# Fitting a nanobody to an acidic face of Prp

A surface rich in carboxylates is comfortable in water, and a binder must make up for the hydration it displaces. That was the problem posed by the ribosomal processing cysteine protease Prp from an unclassified Veillonella, where acidic residues mingled with aromatic and aliphatic ones across several strands and a helix.

Target sequence: MTHIDVKRNRLGQIVECYFRGHAEAGPYGEDIVCAAISMLSQTSILGLHEVAKQSMEYHIEDGELDILLSEPITERGQTILETMLLGIKNVADQYSDFVRVSEQ

Starting nanobody: QVKLEESGGGSVQAGGSLRLSCAASGHTENIFYMGWFRQVPGKEREGVARITRRSGRTWYADSVRDRFTISQDNAKNTVYLQMNSLKLEDTAIYYCTLRSAVRGPLREGPSVWGQGTQVTVSS

A model of the two together, with the target as the first chain:
């Protein structure tokens, strides 16, 4: 099971994202879910840094990814992160036993 | 470049408590999280607890979740591990660890490890 935890500030802006765990699936399902989540999350980091110029910090290690935004929160950064969430939720709809999204 | 120094280890009877400390020194501006691993001789290191510097978000291994508490004092670049209701199986070398934040191109940030502090729980 892959868990994605999203924290929003009082303005509804995404400020923190936490990715944990490993998709629990057969060899085929596990590969697809892991690849989809990794592509969405890592592409979003690149977009935040290179396209949105959103100040942030992150860490990546085996089975984990944390993204923390810094002020100011940019509209371009939010567009990237909301698009990422749409993609993750679409994967979760197709593979509901392997992906869970929690929002705060 | 960053140095970790653990303290607070020692011997205690089962059911007792200890508090570990880990101070980071040197170039500490790039800390993402600090935390603790432990190792029983002949076994692999296992994660115990950690805390994200900026957010304060914590994580605990299932084996310690209701007994151990991690906290931080960012002014001192120090994290603490309060270990309560200690069991024989908590006997291990406890290592402080630190993961660096990344703010640039996509990569894994480096990690740093302390030299370890012994915790011994006896009956």
């Amino acid at each position: 099971m892959t868990h994605i935890d999203v924290k929003r500030n009082r303005l509804g802006q995404i400020v923190e994202c936490y990715f944990r765990g490993h998709a629990e699936a057969g060899p085929y399902g596990e590969d697809i879910v892991c690849a989809a989540i990794s592509m969405l999350s890592q592409t979003s980091i690149l977009g935040l840094h290179e396209v949105a110029k959103q100040s942030m910090e992150y860490h990546i290690e085996d089975g984990e990814l944390d993204i923390l935004l810094s002020e100011p929160i940019t509209e371009r950064g939010q567009t990237i992160l909301e698009t990422m969430l749409l993609g993750i939720k679409n994967v979760a709809d197709q593979y509901s036993d392997f992906v869970r999204v929690s929002e705060q | 470049q960053v140095k970790l120094e653990e303290s607070g280890g020692g011997s205690v009877q089962a059911g007792g408590s200890l508090r570990l400390s880990c101070a980071a020194s040197g170039h500490t501006e790039n800390i993402f999280y600090m935390g603790w691993f432990r190792q029983v001789p002949g076994k692999e290191r296992e994660g115990v607890a950690r805390i994200t510097r900026r957010s304060g978000r914590t994580w605990y291994a299932d084996s310690v979740r209701d007994r151990f508490t991690i906290s931080q004092d960012n002014a001192k670049n120090t994290v603490y591990l309060q270990m309560n209701s200690l069991k024989l199986e908590d006997t291990a070398i406890y290592y402080c660890t630190l993961r660096s934040a990344v703010r640039g191109p996509l990569r894994e940030g480096p990690s740093v490890w302390g030299q370890g502090t012994q915790v011994t729980v006896s009956s």

Residues are numbered sequentially along each chain, without an antibody scheme. All structures were modeled, and every verdict on binding is a prediction drawn from them, not a measurement.

At the start, the nanobody's CDR1 lay over the target strand around H59, CDR2 reached target D5, Y18, E64 and L68, and CDR3 ran past target Y58 to the helix. Each mutant was made from the best design so far and compared with it.

## CDR3 and the strand from Y58 to E61

The change V102→W was predicted to impair binding severely. Valine had rested against target Y58 and shared a backbone hydrogen bond with it. The mutant could not be placed reliably, so crowding by the much larger indole was only a plausible explanation.

Together, R50→L and R99→K also ranked far worse. Binder R50 had formed salt bridges with target E61 and E64, despite lying near target R20, while binder R99 had touched target H59 and paired with E61. No dependable complex emerged. Leucine removed a charge and lysine shortened the reach of another, and either may have mattered.

The starting design remained the best design so far.

That paragraph order aside, both mutants had altered side chains that met the same target strand.

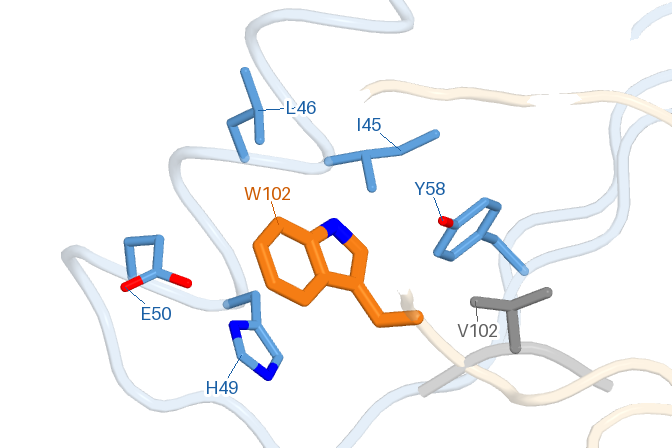
V102→W is shown near target L46, H49 and Y58, with the old side chain gray, the new one orange and target residues blue. Only one of the repeated predictions is pictured each time, with dashes for its possible hydrogen bonds; the text follows the consensus of the predictions, so the two can differ.



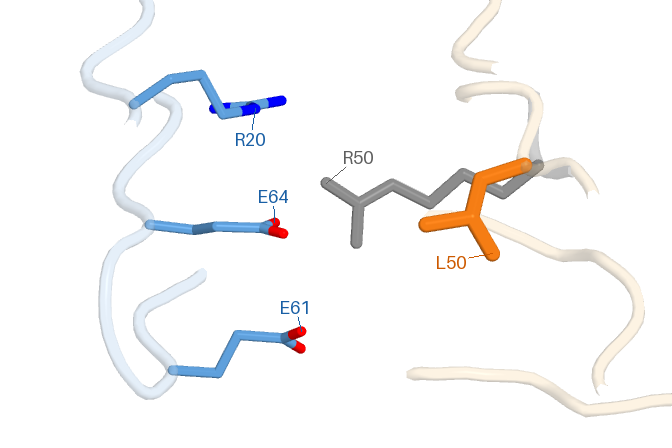
R50→L is laid onto the earlier design's pose beside target R20, E61 and E64.

## CDR2 beside Y18 and L68

The pair T52→Y and R107→Y brought a predicted loss and was dropped. Binder T52 had only grazed target L68, and binder R107 had hydrogen-bonded to target Y58 through its backbone. The mutant's placement was too uncertain to show what either tyrosine did.

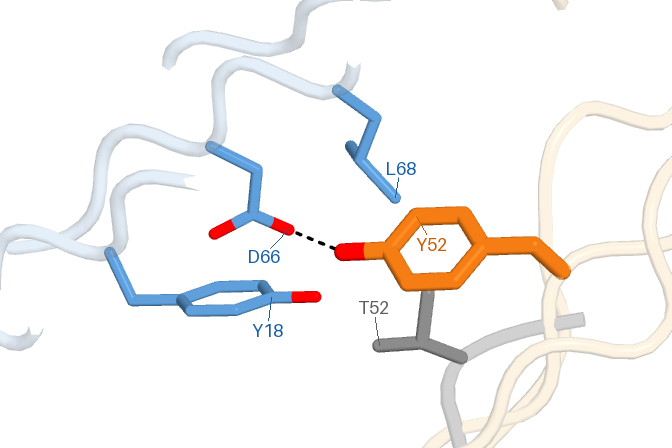
T52→Y is shown with target Y18, D66 and L68.

On its own, T52→I was predicted to boost binding greatly, giving a new best design so far. Isoleucine settled against target Y18, while binder R54 gained a salt bridge to target E57 and binder R57 pressed against target D5. Isoleucine keeps threonine's β-branch but replaces its hydroxyl with hydrocarbon, which probably suited the neighboring aromatic ring.

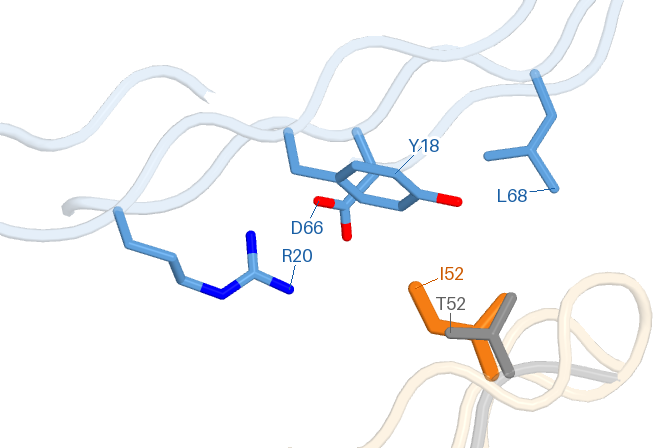
T52→I is shown among target Y18, R20, D66 and L68.

## The flanks of CDR3 along H59 to D62

With S100→E and P110→G, predicted affinity was higher, and both changes were carried forward. Neither old residue had made steady contact. Now the E100 backbone hydrogen-bonded to target H59, which G110 brushed, and binder G109 paired backbones with target I60. Binder P105 reached target H49 and binder E108 shifted from target E61 to I60, although binder Y33 let go of target H59 and E61. Removing proline may have let the loop follow the strand, but the two changes were not separated.

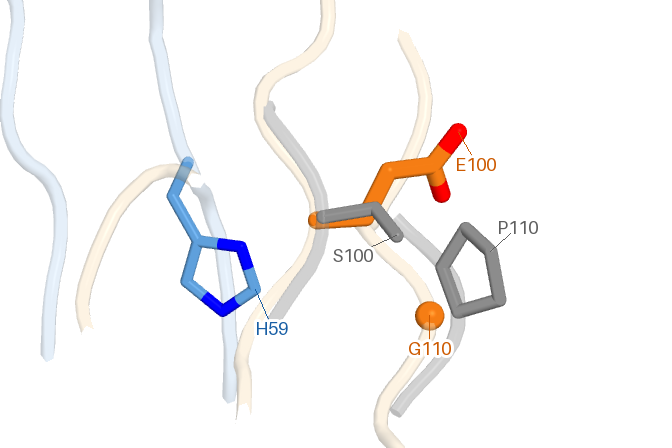
S100→E and P110→G are shown beside target H59.

The mutant carrying R99→G and E108→R ranked better and became the best design so far. Position 99 gave up its salt bridge to target E61 and most of its contact with H59. Position 108 left target I60 to lie against E61 and pair with D62. Binder Y33 recovered its contacts, and binder R50 re-formed a bridge to target E61. A cation plausibly suited this acidic stretch better than glutamate, and glycine may have made room for its neighbors.

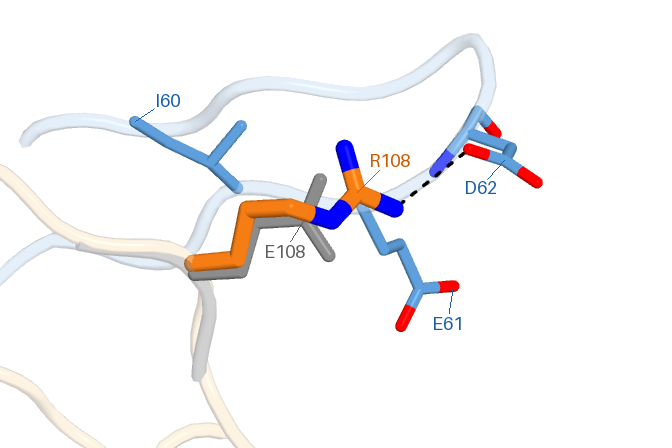
E108→R is shown with target I60, E61 and D62.

## The CDR3 tip against the helix

Combining I52→L with L106→R gave a large predicted loss. Leucine at 52 touched target Y18 and D66, as isoleucine by then did. Binder L106, however, had nestled among target Q42, I45 and L46, and arginine retained only L46. Backbone hydrogen bonds from binder positions 105 and 106 to target Y58, and from 109 to target I60, disappeared. A charge on this largely nonpolar patch was the likelier cause, though it was not tested alone.

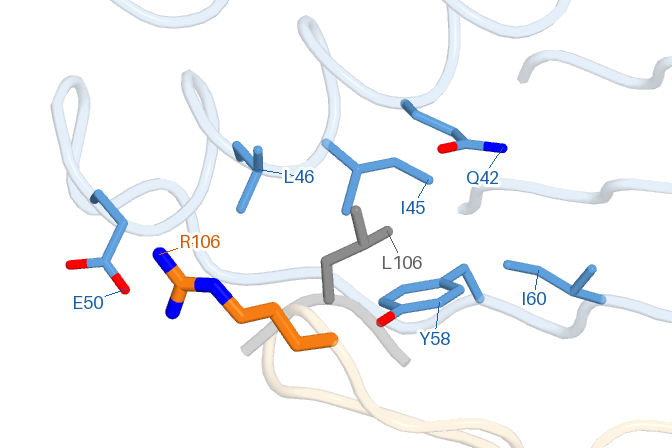
L106→R is shown near target Q42, I45, L46 and Y58.

G104→S was predicted to diminish binding sharply. Serine kept the backbone hydrogen bond to target Y58, and binder P105 gained contact with target L46. Yet P105 lost its bond to Y58, binder G109 its bond to target I60, and binder R54 its bridge to target E57. The loop may have needed a conformation that glycine adopts more easily, and G104 stayed.

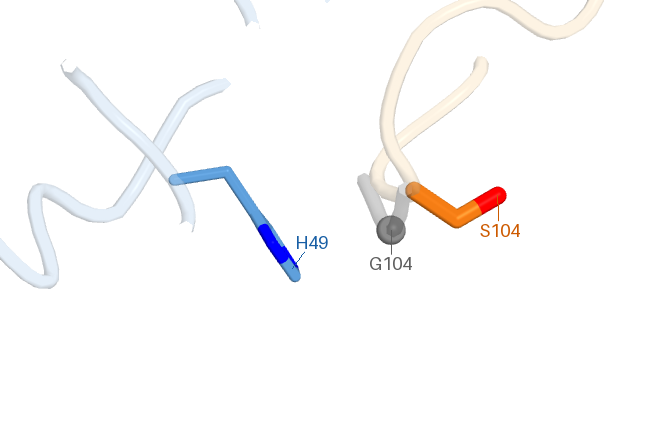
G104→S is shown beside target H49.

## CDR2 near D5, E16 and Y18

After R57→K, predicted affinity was essentially unchanged, and the change was not kept. Lysine preserved the salt bridge to target D5 and the contact with Y18, though it fitted less closely against D5 and binder I52 slipped off Y18. Either cation appeared adequate here.

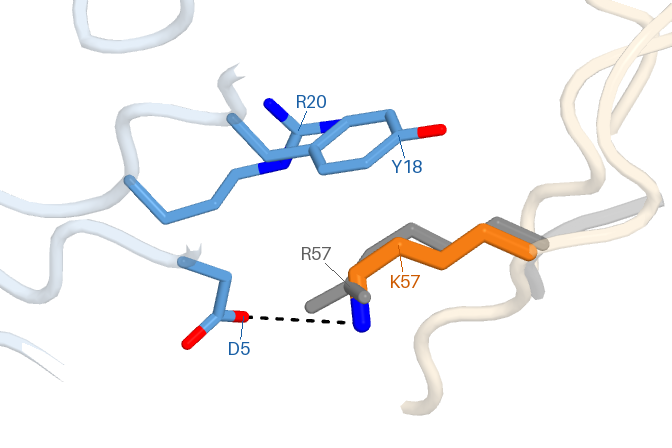
R57→K is shown with target D5, Y18 and R20.

The mutant with S55→R and R103→H ranked far worse. Position 55 traded its hydrogen bond to target Y18 for contacts with target V15 and L68, including a bond to the V15 backbone. Histidine at 103 still touched target E57 but made no salt bridge, and binder I52 lost target Y18. New contacts elsewhere, including a bridge from binder R57 to target E16, did not compensate. Lost charge at 103, added bulk at 55, or both could have been responsible.

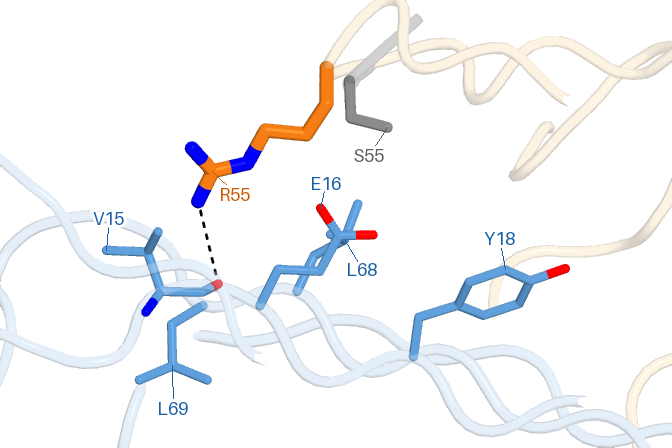
S55→R is shown near target V15, E16, Y18 and L68.

S55→I ranked about level with the best design so far, which kept its serine. Contacts with target E16 and L68 replaced the hydrogen bond to Y18. Binder R57 switched its salt bridge from target D5 to E16, and binder R50 lost its bridge to target E61. The exchanges seemed to cancel, suggesting that the hydroxyl was dispensable.

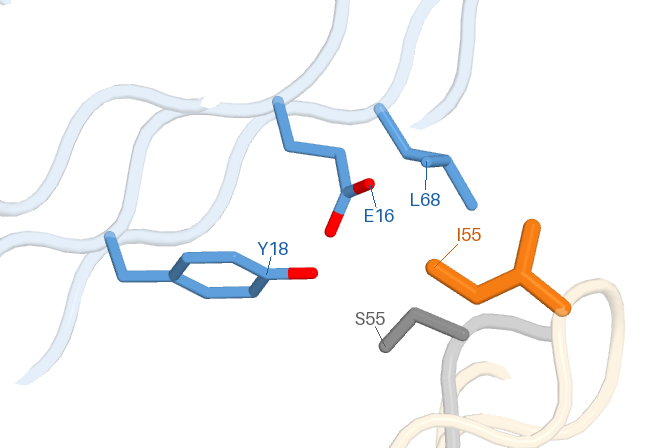
S55→I is shown with target E16, Y18 and L68.

## The turn at H49 and the charged contacts

G99→R together with P105→G was predicted to impair binding. The restored arginine again met target H59 and paired with E61, but binder Y33 lost H59, and binder R50 and R54 lost their bridges to target E61 and E57, respectively. Glycine at 105 hydrogen-bonded to target H49 and Y58 through its backbone but had no ring to lay against H49. Competition for E61 and a looser turn were both possible causes.

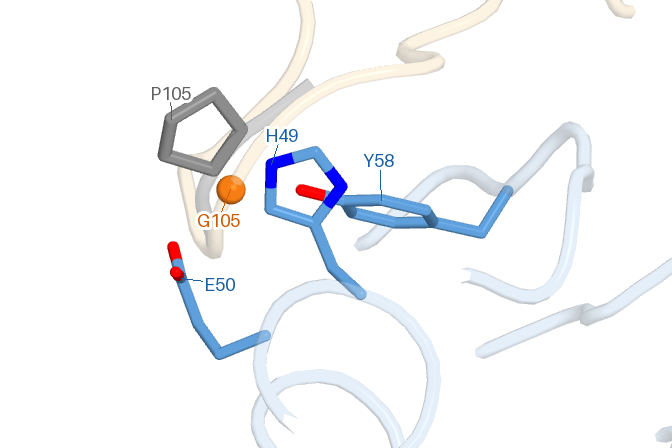
P105→G is shown near target H49, E50 and Y58.

For R57→I with P105→G, predicted affinity was much lower. Isoleucine still touched target Y18 but could not pair with D5. Glycine kept the backbone bond to target Y58 while losing H49, and binder G109 came away from target I60. Since lysine had been tolerated at 57, the missing charge was a reasonable suspect, though glycine may have shared the blame.

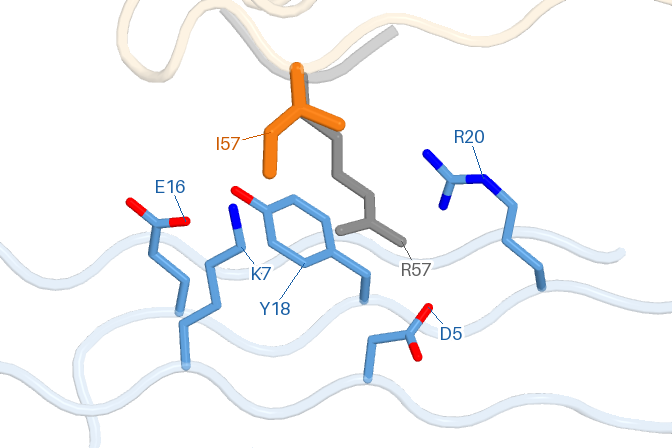
R57→I is shown among target D5, E16 and Y18.

The changes R50→E and G99→N produced a large predicted loss. Binder R50 had bridged target E61 and E64, whereas G99 had scarcely reached target H59. Modeling gave no trustworthy arrangement for the mutant, so repulsion between the new glutamate and the target's acids remained an inference.

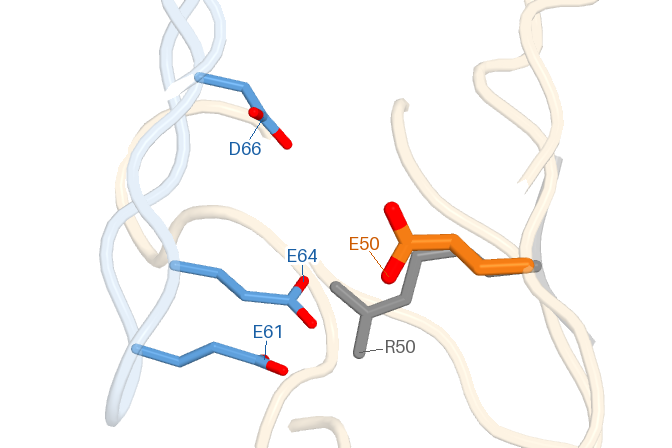
R50→E is laid onto the earlier design's pose beside target E61, E64 and D66.

P105→L paired with R108→I ranked far worse. Leucine kept proline's contacts with target H49 and Y58 and added E50. Isoleucine at 108 touched target I60, as binder L106 now did, but abandoned target E61 and the salt bridge to D62. The added contacts apparently could not offset losing that charge, proline's rigidity, or both. None of these four mutants was carried forward.

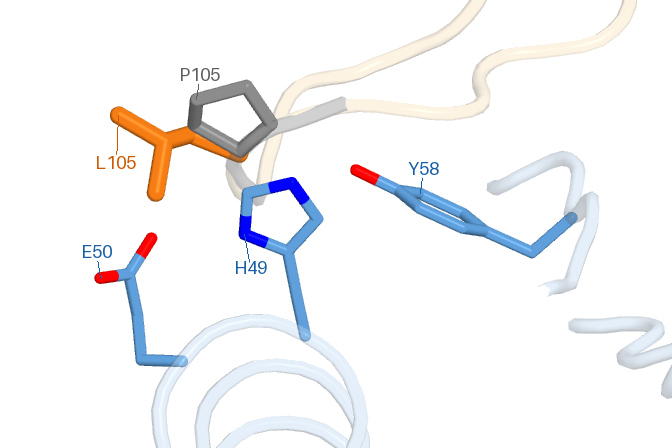
P105→L is shown with target H49, E50 and Y58.

## CDR1 over H59 and E61

Y33→K left predicted binding about the same, and tyrosine was retained. It had lain against target H59 and E61 and hydrogen-bonded to the latter. Lysine kept H59 and formed salt bridges with target E61, E64 and D66, but also approached target R20. That repulsion and the cost of dehydrating charges may have absorbed the benefit.

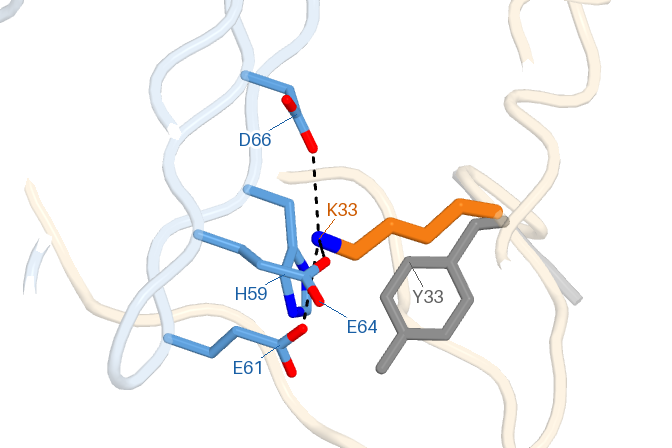
Y33→K is shown among target H59, E61, E64 and D66.

## The whole interface

The best design overall carried T52→I, R99→G, S100→E, E108→R and P110→G. It ranked far better than the start, and its interface was modeled with confidence.

Final nanobody: QVKLEESGGGSVQAGGSLRLSCAASGHTENIFYMGWFRQVPGKEREGVARIIRRSGRTWYADSVRDRFTISQDNAKNTVYLQMNSLKLEDTAIYYCTLGEAVRGPLRRGGSVWGQGTQVTVSS

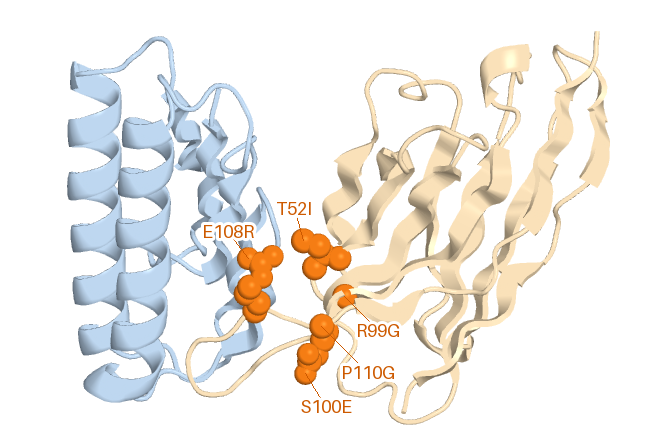
The final complex is shown with the target pale blue, the binder pale orange and side chains that differ from the start as orange spheres.

The predictions favored two nonpolar anchors on the binder: I52 against target Y18, the only gain traced to a single change, and L106 against the helix. They also favored a CDR3 whose backbone bonded along target Y58 to I60, with valine at 102, glycine at 104 and proline at 105. Binder G99, E100 and G110 belonged to that arrangement, although their support came from paired changes.

Around this core, the preferred design set cations at binder positions 50, 54, 57, 103 and 108 against the target's acids, with F32 and Y33 covering the strand. Lysine was tolerated at 33 or 57, and isoleucine at 55, but extra salt bridges did not guarantee a predicted gain. The predictions argued directly against tryptophan at 102 and even serine at 104. Less directly, through paired changes, they argued against a charge at 106, replacing P105, and removing the cations at 50, 57, 103 or 108.